# Substitutions in a minibinder against a Methylococcaceae HIT domain-containing protein

A proline ends the target chain and marks one edge of the site, which also spans a short helix, a strand and a loop. The target was a HIT domain-containing protein from Methylococcaceae, and the binder was a 72-residue helical minibinder. All structures and binding outcomes were computational predictions, not measurements.

Target sequence: MKPESTPDFILHQRLVQDCFPLGRFPLCRLLLMNDSSHPWFILVPERAGVREIHQLSAPDRAQLWEESAGLSTLLADIYRADKLNVAAIGNLVPQLHLHHIVRYRDDRAWPGVVWGRFDPVPYADPFDGRLRQLLERLPRFEANPLP

Starting binder: SAVEQYIQELMKQARQFLAAGADTEDERETSRGYRKKVTALLKVFLRKYGGDAEVRRLIAELRALLREMAAQ

In silico complex, binder last:
Amino acid sequence: MKPESTPDFILHQRLVQDCFPLGRFPLCRLLLMNDSSHPWFILVPERAGVREIHQLSAPDRAQLWEESAGLSTLLADIYRADKLNVAAIGNLVPQLHLHHIVRYRDDRAWPGVVWGRFDPVPYADPFDGRLRQLLERLPRFEANPLP
Amino acid sequence: SAVEQYIQELMKQARQFLAAGADTEDERETSRGYRKKVTALLKVFLRKYGGDAEVRRLIAELRALLREMAAQ
């Protein structure tokens, strides 16, 4: 059994490429996907070698859902979501990552999924007021200082 | 400052790319995508914070790391 204090977790390079780091919860790092078409957040459990939810310990799975629920509550409120899409989809990134996507009835992909239809639209400046409100209000969250 | 700390995080990421190398097409594509994202961010940081000499110095240092990545 590997001690949890061992610092061997490394965020997958495709997630580093595609996302802006926002901070961390007790279990997960929080990322913002670089696609301004949808407010799109990703939780990555900070556990080396974990590819799937069932490979997390029972306490870590419970913690993942608590962090996901806390994030989702604030996303629905701050971003005025019509729906949230939550998914662990991603074959090219084997590292476990849980998408949280704010959906609007008038977004470009509605009512379909956001994958496979459109190219991402990179943010010109991702660090806006709604994001700052989110990071200030997230429970048990260590926010990165945002420019 | 917050922008200085953010740039330092980006430099840490860039150094991790350099250490990993870019031997496969996947690695080269990932490196290119990261460099494109960071280049766009640095334009924003210069526009907002370019009056600060330390910010300009950190941006120049990160741009040098991006050039090293491109040369792999």

Each trial made substitutions in the best binder so far, called the template, and was compared with it.

## p.Ala2Val/p.Phe45Tyr

With p.Ala2Val/p.Phe45Tyr, predicted binding was much weaker. In helix 1, Val2 extended alanine's contact with target Pro145 to Leu146 and Pro147. In helix 2, Tyr45 kept target Pro147 but lost Phe127, and binder Val44 left target Asp125. The added hydroxyl may have suited this nonpolar patch poorly, although neither substitution was isolated.

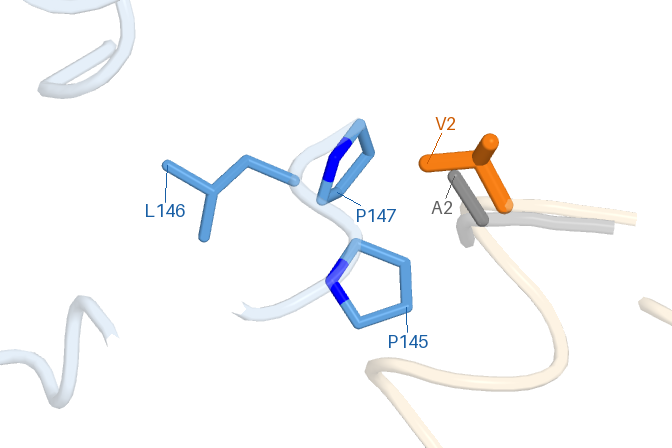
Substitution p.Ala2Val beside target Pro145, Leu146 and Pro147, with the old side chain gray, the new one orange and target residues blue. The close-ups each come from a single predicted structure, whose polar contacts are dashed; the discussion ignores those that don't recur across predictions.

## p.Glu9Lys/p.Lys48Asn

The pair p.Glu9Lys/p.Lys48Asn was predicted to be severely damaging. Binder Glu9 had only grazed target Pro21, while Lys48 had formed a salt bridge with target Asp125 that neutral asparagine could not reproduce. The variant could not be placed reliably, leaving the cause unresolved.

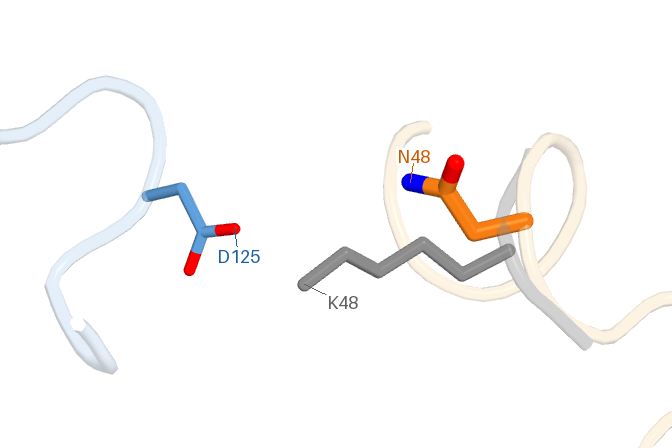
Substitution p.Lys48Asn near target Asp125, superimposed on the template's pose.

## p.Phe17Asn/p.Lys48Tyr

Predicted affinity fell sharply with p.Phe17Asn/p.Lys48Tyr, and no dependable binding mode emerged. Binder Phe17 had covered Gln13 and Val16 of the target helix, a role poorly suited to small, polar asparagine. Tyr48 also removed the charge facing target Asp125, so either change could have contributed.

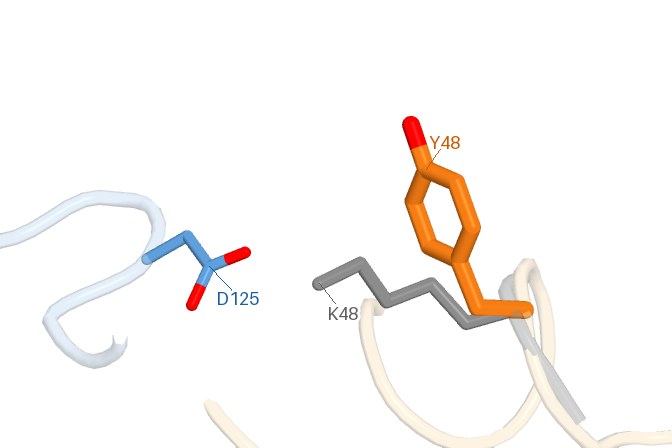
Substitution p.Lys48Tyr near target Asp125, overlaid on the template's pose.

## p.Gln13Glu/p.Thr30Ile

The combination p.Gln13Glu/p.Thr30Ile was predicted to be advantageous and became the template. Binder Glu13 touched target Val16, as glutamine had. In helix 2, Ile30 retained threonine's contacts with target Arg14 and Gln17 and added target Gln13. Isoleucine plausibly covered their aliphatic portions better, but the new charge may also have helped.

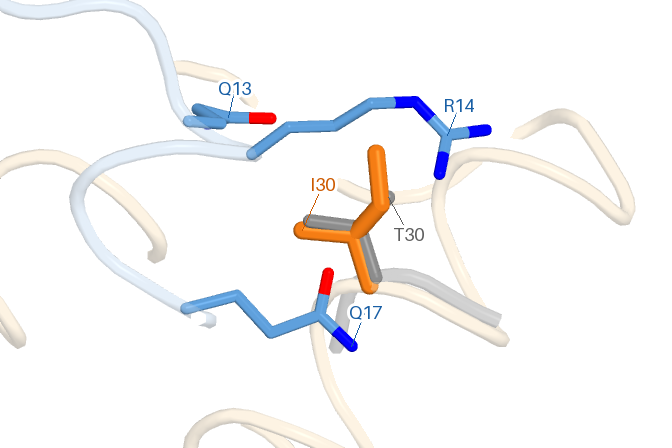
Substitution p.Thr30Ile beside target Gln13, Arg14 and Gln17.

## p.Tyr34Met

Alone, p.Tyr34Met gave far lower predicted affinity. Tyr34, in binder helix 2, had rested against target Val16 and Gln17, whereas methionine reached only Val16. A broad, rigid ring apparently covered this end of the target helix better than a flexible chain.

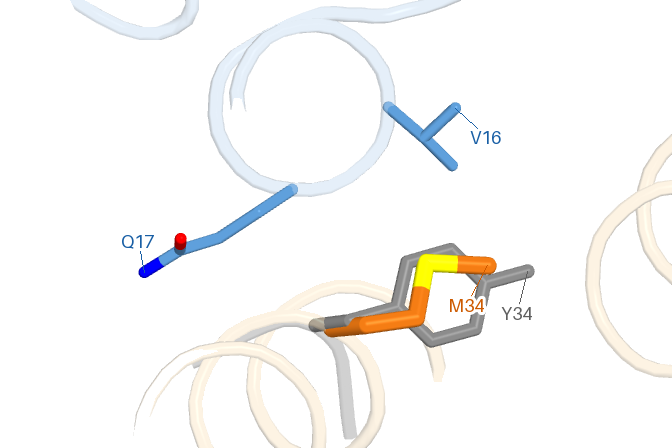
Substitution p.Tyr34Met beside target Val16 and Gln17.

## p.Tyr6Asn/p.Glu29Ser

Predicted binding was markedly weaker for p.Tyr6Asn/p.Glu29Ser. Binder Tyr6 had hydrogen-bonded to the backbone of target Pro21 and nestled among Pro21, Phe127, Asn144 and Pro147. Asn6 kept only Pro147 and bonded to the target Pro145 backbone, while binder Glu13 lost target Val16. Binder position 29 merely brushed target Gln17 in both designs, making the missing ring the likelier cause.

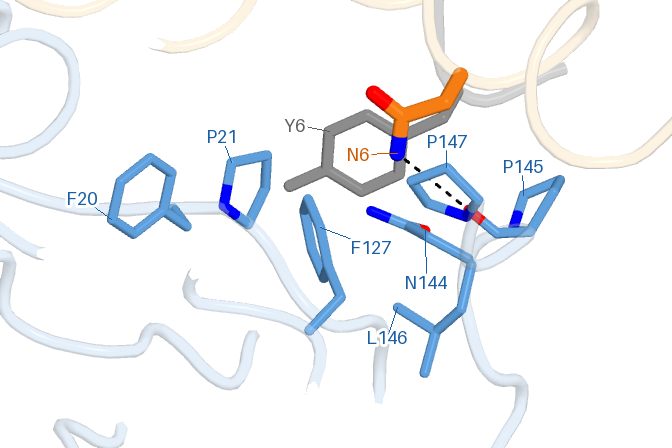
Substitution p.Tyr6Asn among target residues including Pro21, Phe127, Pro145 and Pro147.

## p.Tyr49Lys

The single substitution p.Tyr49Lys was predicted to be highly damaging. Tyr49, in binder helix 2, had lain against the target's terminal Pro147, and the lysine variant had no reliable placement. Aromatic rings pair well with proline, which a flexible, charged side chain probably could not match.

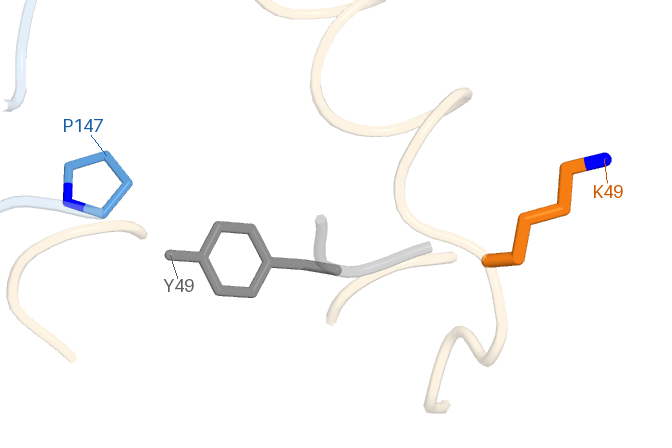
Substitution p.Tyr49Lys near target Pro147, superimposed on the template's pose.

## p.Glu9Ile

Predicted affinity rose with p.Glu9Ile, which was carried forward as the template. Glu9, in binder helix 1, had only skimmed target Pro21 and Asn144, while isoleucine settled against Asn144. A compact nonpolar group may have fitted there without the cost of shielding a charge from water.

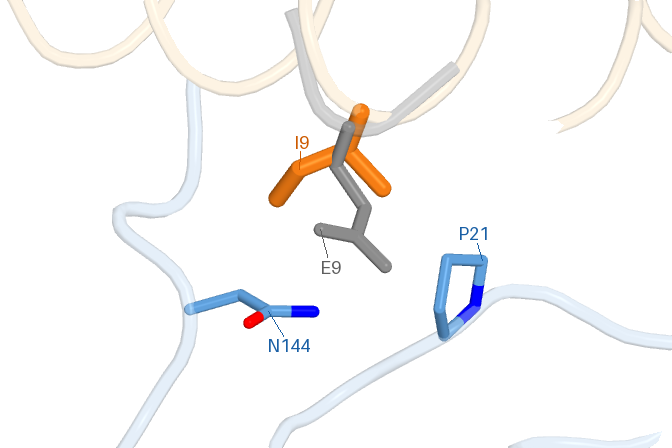
Substitution p.Glu9Ile beside target Pro21 and Asn144.

## p.Phe45Met

The substitution p.Phe45Met was predicted to be tolerated, without displacing the template. Methionine kept target Pro147 but lost Phe127, and binder Tyr6 gained target Leu146. Nonpolar bulk seemed sufficient here, so the lost Phe127 contact alone was unlikely to explain the earlier Tyr45 variant.

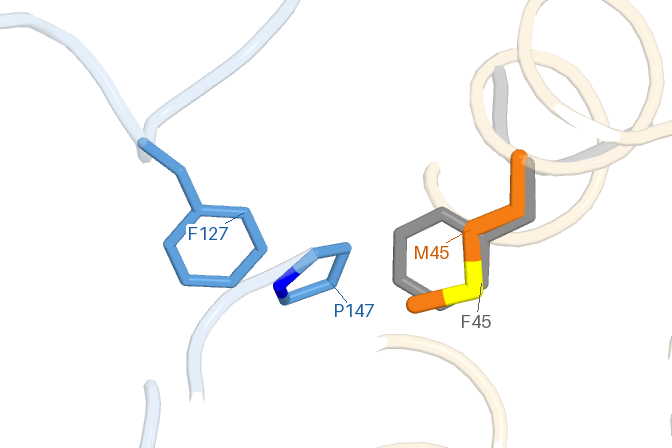
Substitution p.Phe45Met beside target Phe127 and Pro147.

## p.Ile9Met/p.Val44Asn

For p.Ile9Met/p.Val44Asn, predicted affinity was lower. Met9 kept target Asn144 and added Pro21. Binder Val44 had scarcely met target Ala124 and Asp125, whereas Asn44 hydrogen-bonded to Asp125. These additions brought no net benefit, perhaps because binder Tyr6 lost target Asn144.

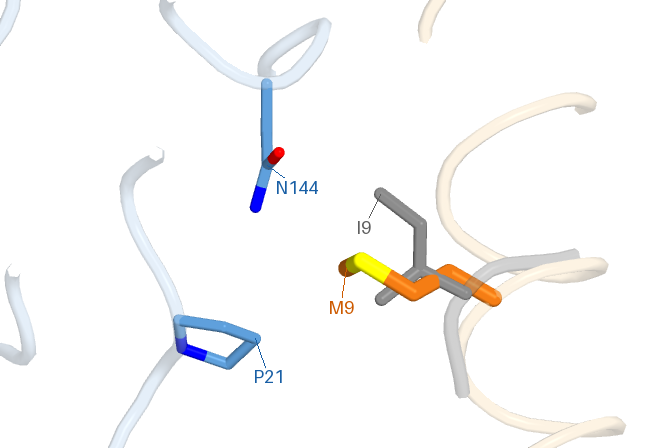
Substitution p.Ile9Met beside target Pro21 and Asn144.

## p.Tyr6Asp/p.Tyr49Asp

Predicted affinity fell steeply with p.Tyr6Asp/p.Tyr49Asp, and the complex could not be modelled with confidence. Both binder tyrosines had contacted target Pro147, and Tyr6 had also reached Pro21, Phe127 and Asn144. Short, charged aspartates were presumably poor replacements on this largely nonpolar surface.

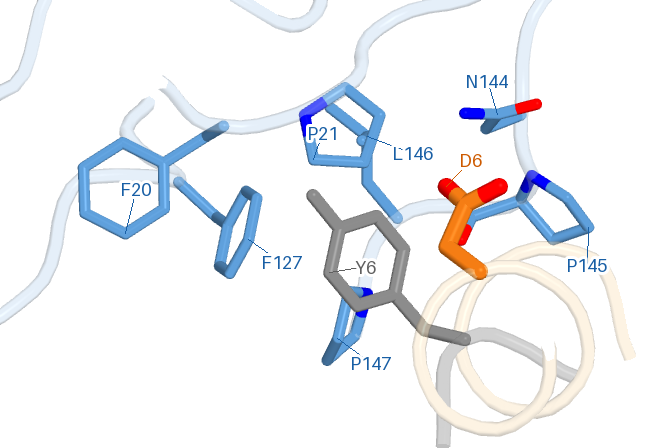
Substitution p.Tyr6Asp near target Pro21, Phe127, Asn144 and Pro147, overlaid on the template's pose.

## p.Tyr6Phe

With p.Tyr6Phe, predicted binding was essentially unchanged, and the template stayed. Phenylalanine retained target Pro21, Phe127 and Pro147 but gave up Asn144 and the hydrogen bond to the Pro21 backbone. The ring therefore appeared to matter more than its hydroxyl.

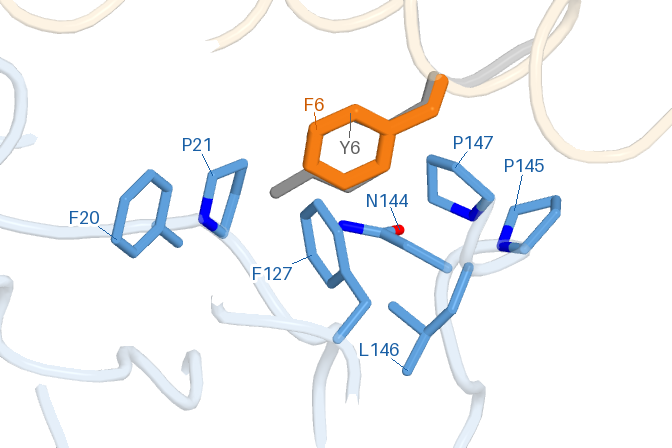
Substitution p.Tyr6Phe among target residues including Pro21, Phe127, Asn144 and Pro147.

## p.Ile9Tyr

Introducing p.Ile9Tyr made predicted binding weaker. Tyrosine leaned on target Pro21 instead of Asn144, and binder Lys48 came near the like-charged target Arg132. The ring may have been too bulky for the space that isoleucine occupied.

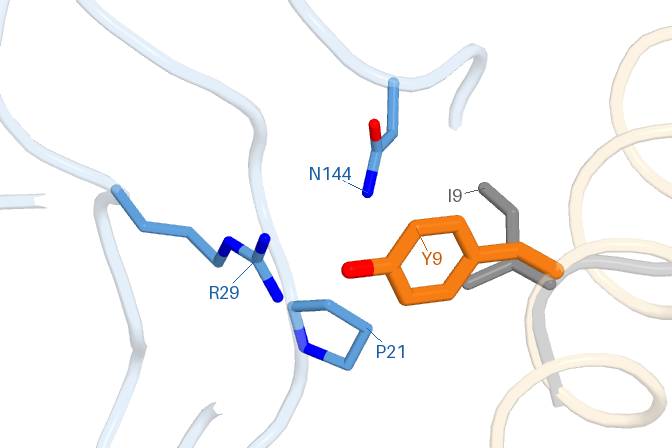
Substitution p.Ile9Tyr beside target Pro21, Arg29 and Asn144.

## p.Lys48Val

Predicted affinity held about level with p.Lys48Val, which was not adopted. The salt bridge to target Asp125 disappeared, and valine made no persistent target contact. The bridge thus seemed dispensable in this template, casting doubt on its loss as the explanation for the Asn48 and Tyr48 variants.

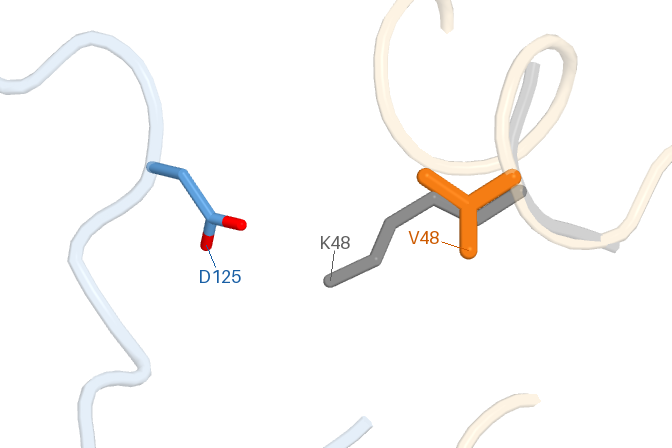
Substitution p.Lys48Val near target Asp125.

## p.Phe17Lys/p.Leu41Gln

The pair p.Phe17Lys/p.Leu41Gln gave far weaker predicted binding. Lys17 traded phenylalanine's packing against target Gln13 and Val16 for a hydrogen bond to that glutamine's backbone. Binder Leu41 had spanned target Phe20, Pro126 and Phe127, but Gln41 kept only Phe20.

Binder Tyr6 also lost target Asn144 and its bond to Pro21, and binder Phe45 lost target Phe127. Polar groups at hydrophobic positions probably loosened the wider interface, though their separate effects were unknown.

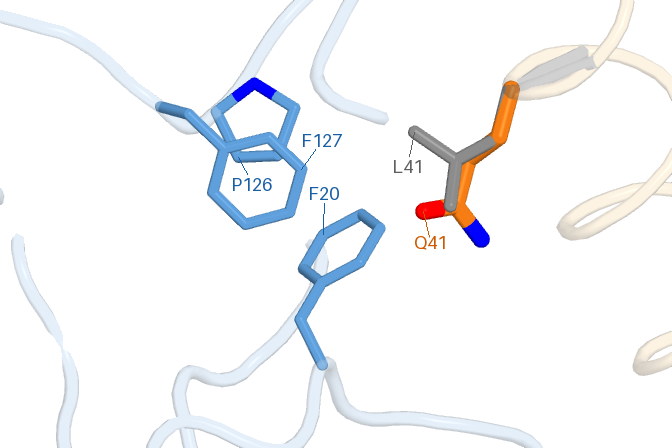
Substitution p.Leu41Gln beside target Phe20, Pro126 and Phe127.

## p.Ile30His

On its own, p.Ile30His was predicted to be tolerated, and the template was retained. Histidine kept target Gln13 and Arg14, lost Gln17 and formed a hydrogen bond to target Gln13. The new polar interaction may have offset the lost packing.

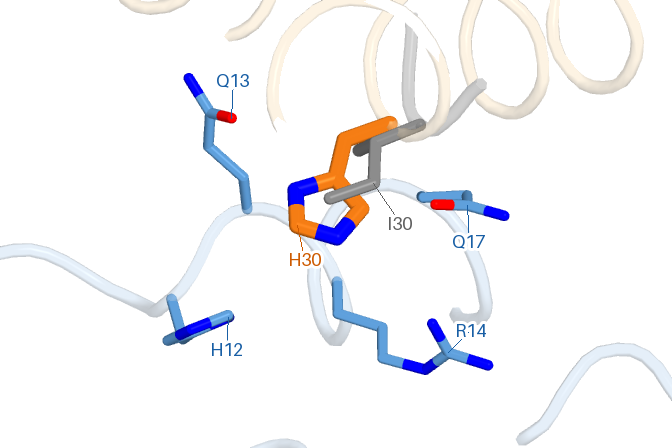
Substitution p.Ile30His beside target His12, Gln13, Arg14 and Gln17.

## p.Ile9Pro/p.Ile30Pro

Predicted affinity was far lower with p.Ile9Pro/p.Ile30Pro. Pro9 lost target Asn144, and Pro30 kept target Gln13 but not Arg14 or Gln17. Binder Tyr6 and Lys37 lost target Asn144 and Gln17, respectively, although binder Asp26 gained a salt bridge with target Arg14. Proline lacks a backbone amide hydrogen and may have distorted both binder helices.

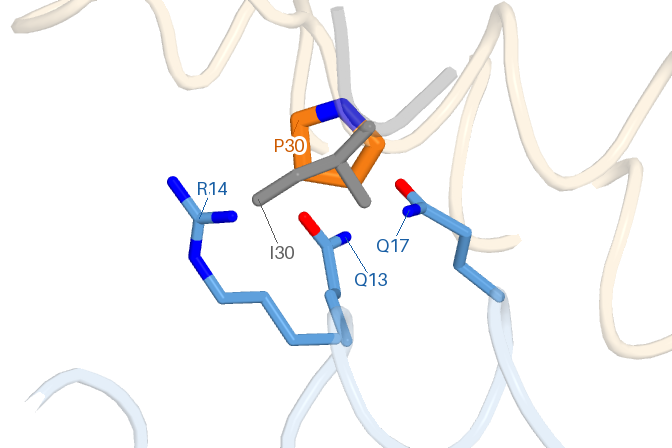
Substitution p.Ile30Pro beside target Gln13, Arg14 and Gln17.

## The resulting design

The best design carried p.Glu9Ile/p.Gln13Glu/p.Thr30Ile. Its predicted binding was far stronger than that of the starting binder, and its interface was modelled with confidence.

Final binder: SAVEQYIQILMKEARQFLAAGADTEDEREISRGYRKKVTALLKVFLRKYGGDAEVRRLIAELRALLREMAAQ

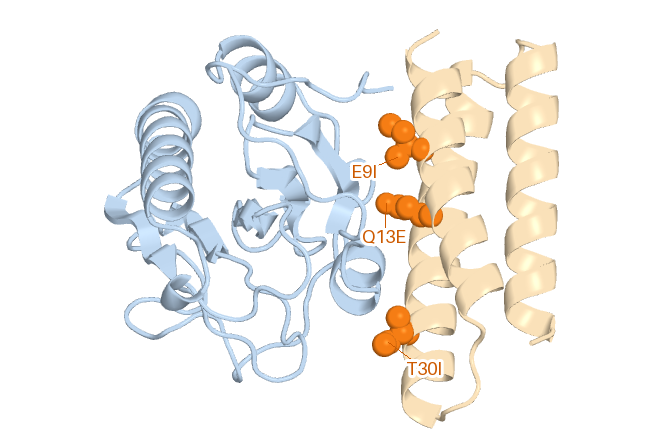
The whole final complex, with the target pale blue, the binder pale orange and side chains that differ from the start as orange spheres.

## What the target wants from a binder

The predictions favored aromatic and nonpolar cover over target Pro21, Phe127 and Pro147. This meant tyrosine or phenylalanine at binder position 6, phenylalanine or methionine at 45, and tyrosine at 49. Isoleucine was preferred at binder position 9, against target Asn144.

Along the target helix, they favored binder Tyr34 and either isoleucine or histidine at position 30, with Glu13 supported only as part of a pair. Binder Phe17 and Leu41 seemed worth keeping hydrophobic, although both were changed only in combinations. Binder Lys37 hydrogen-bonded to the backbone of target Val16 and Cys19 but was never varied. Lysine and valine served about equally at binder position 48.

The predictions argued against small polar or charged replacements for the interface rings, methionine at binder position 34, tyrosine at 9, and prolines within the helices. Extra hydrogen bonds or salt bridges did not by themselves ensure higher predicted affinity.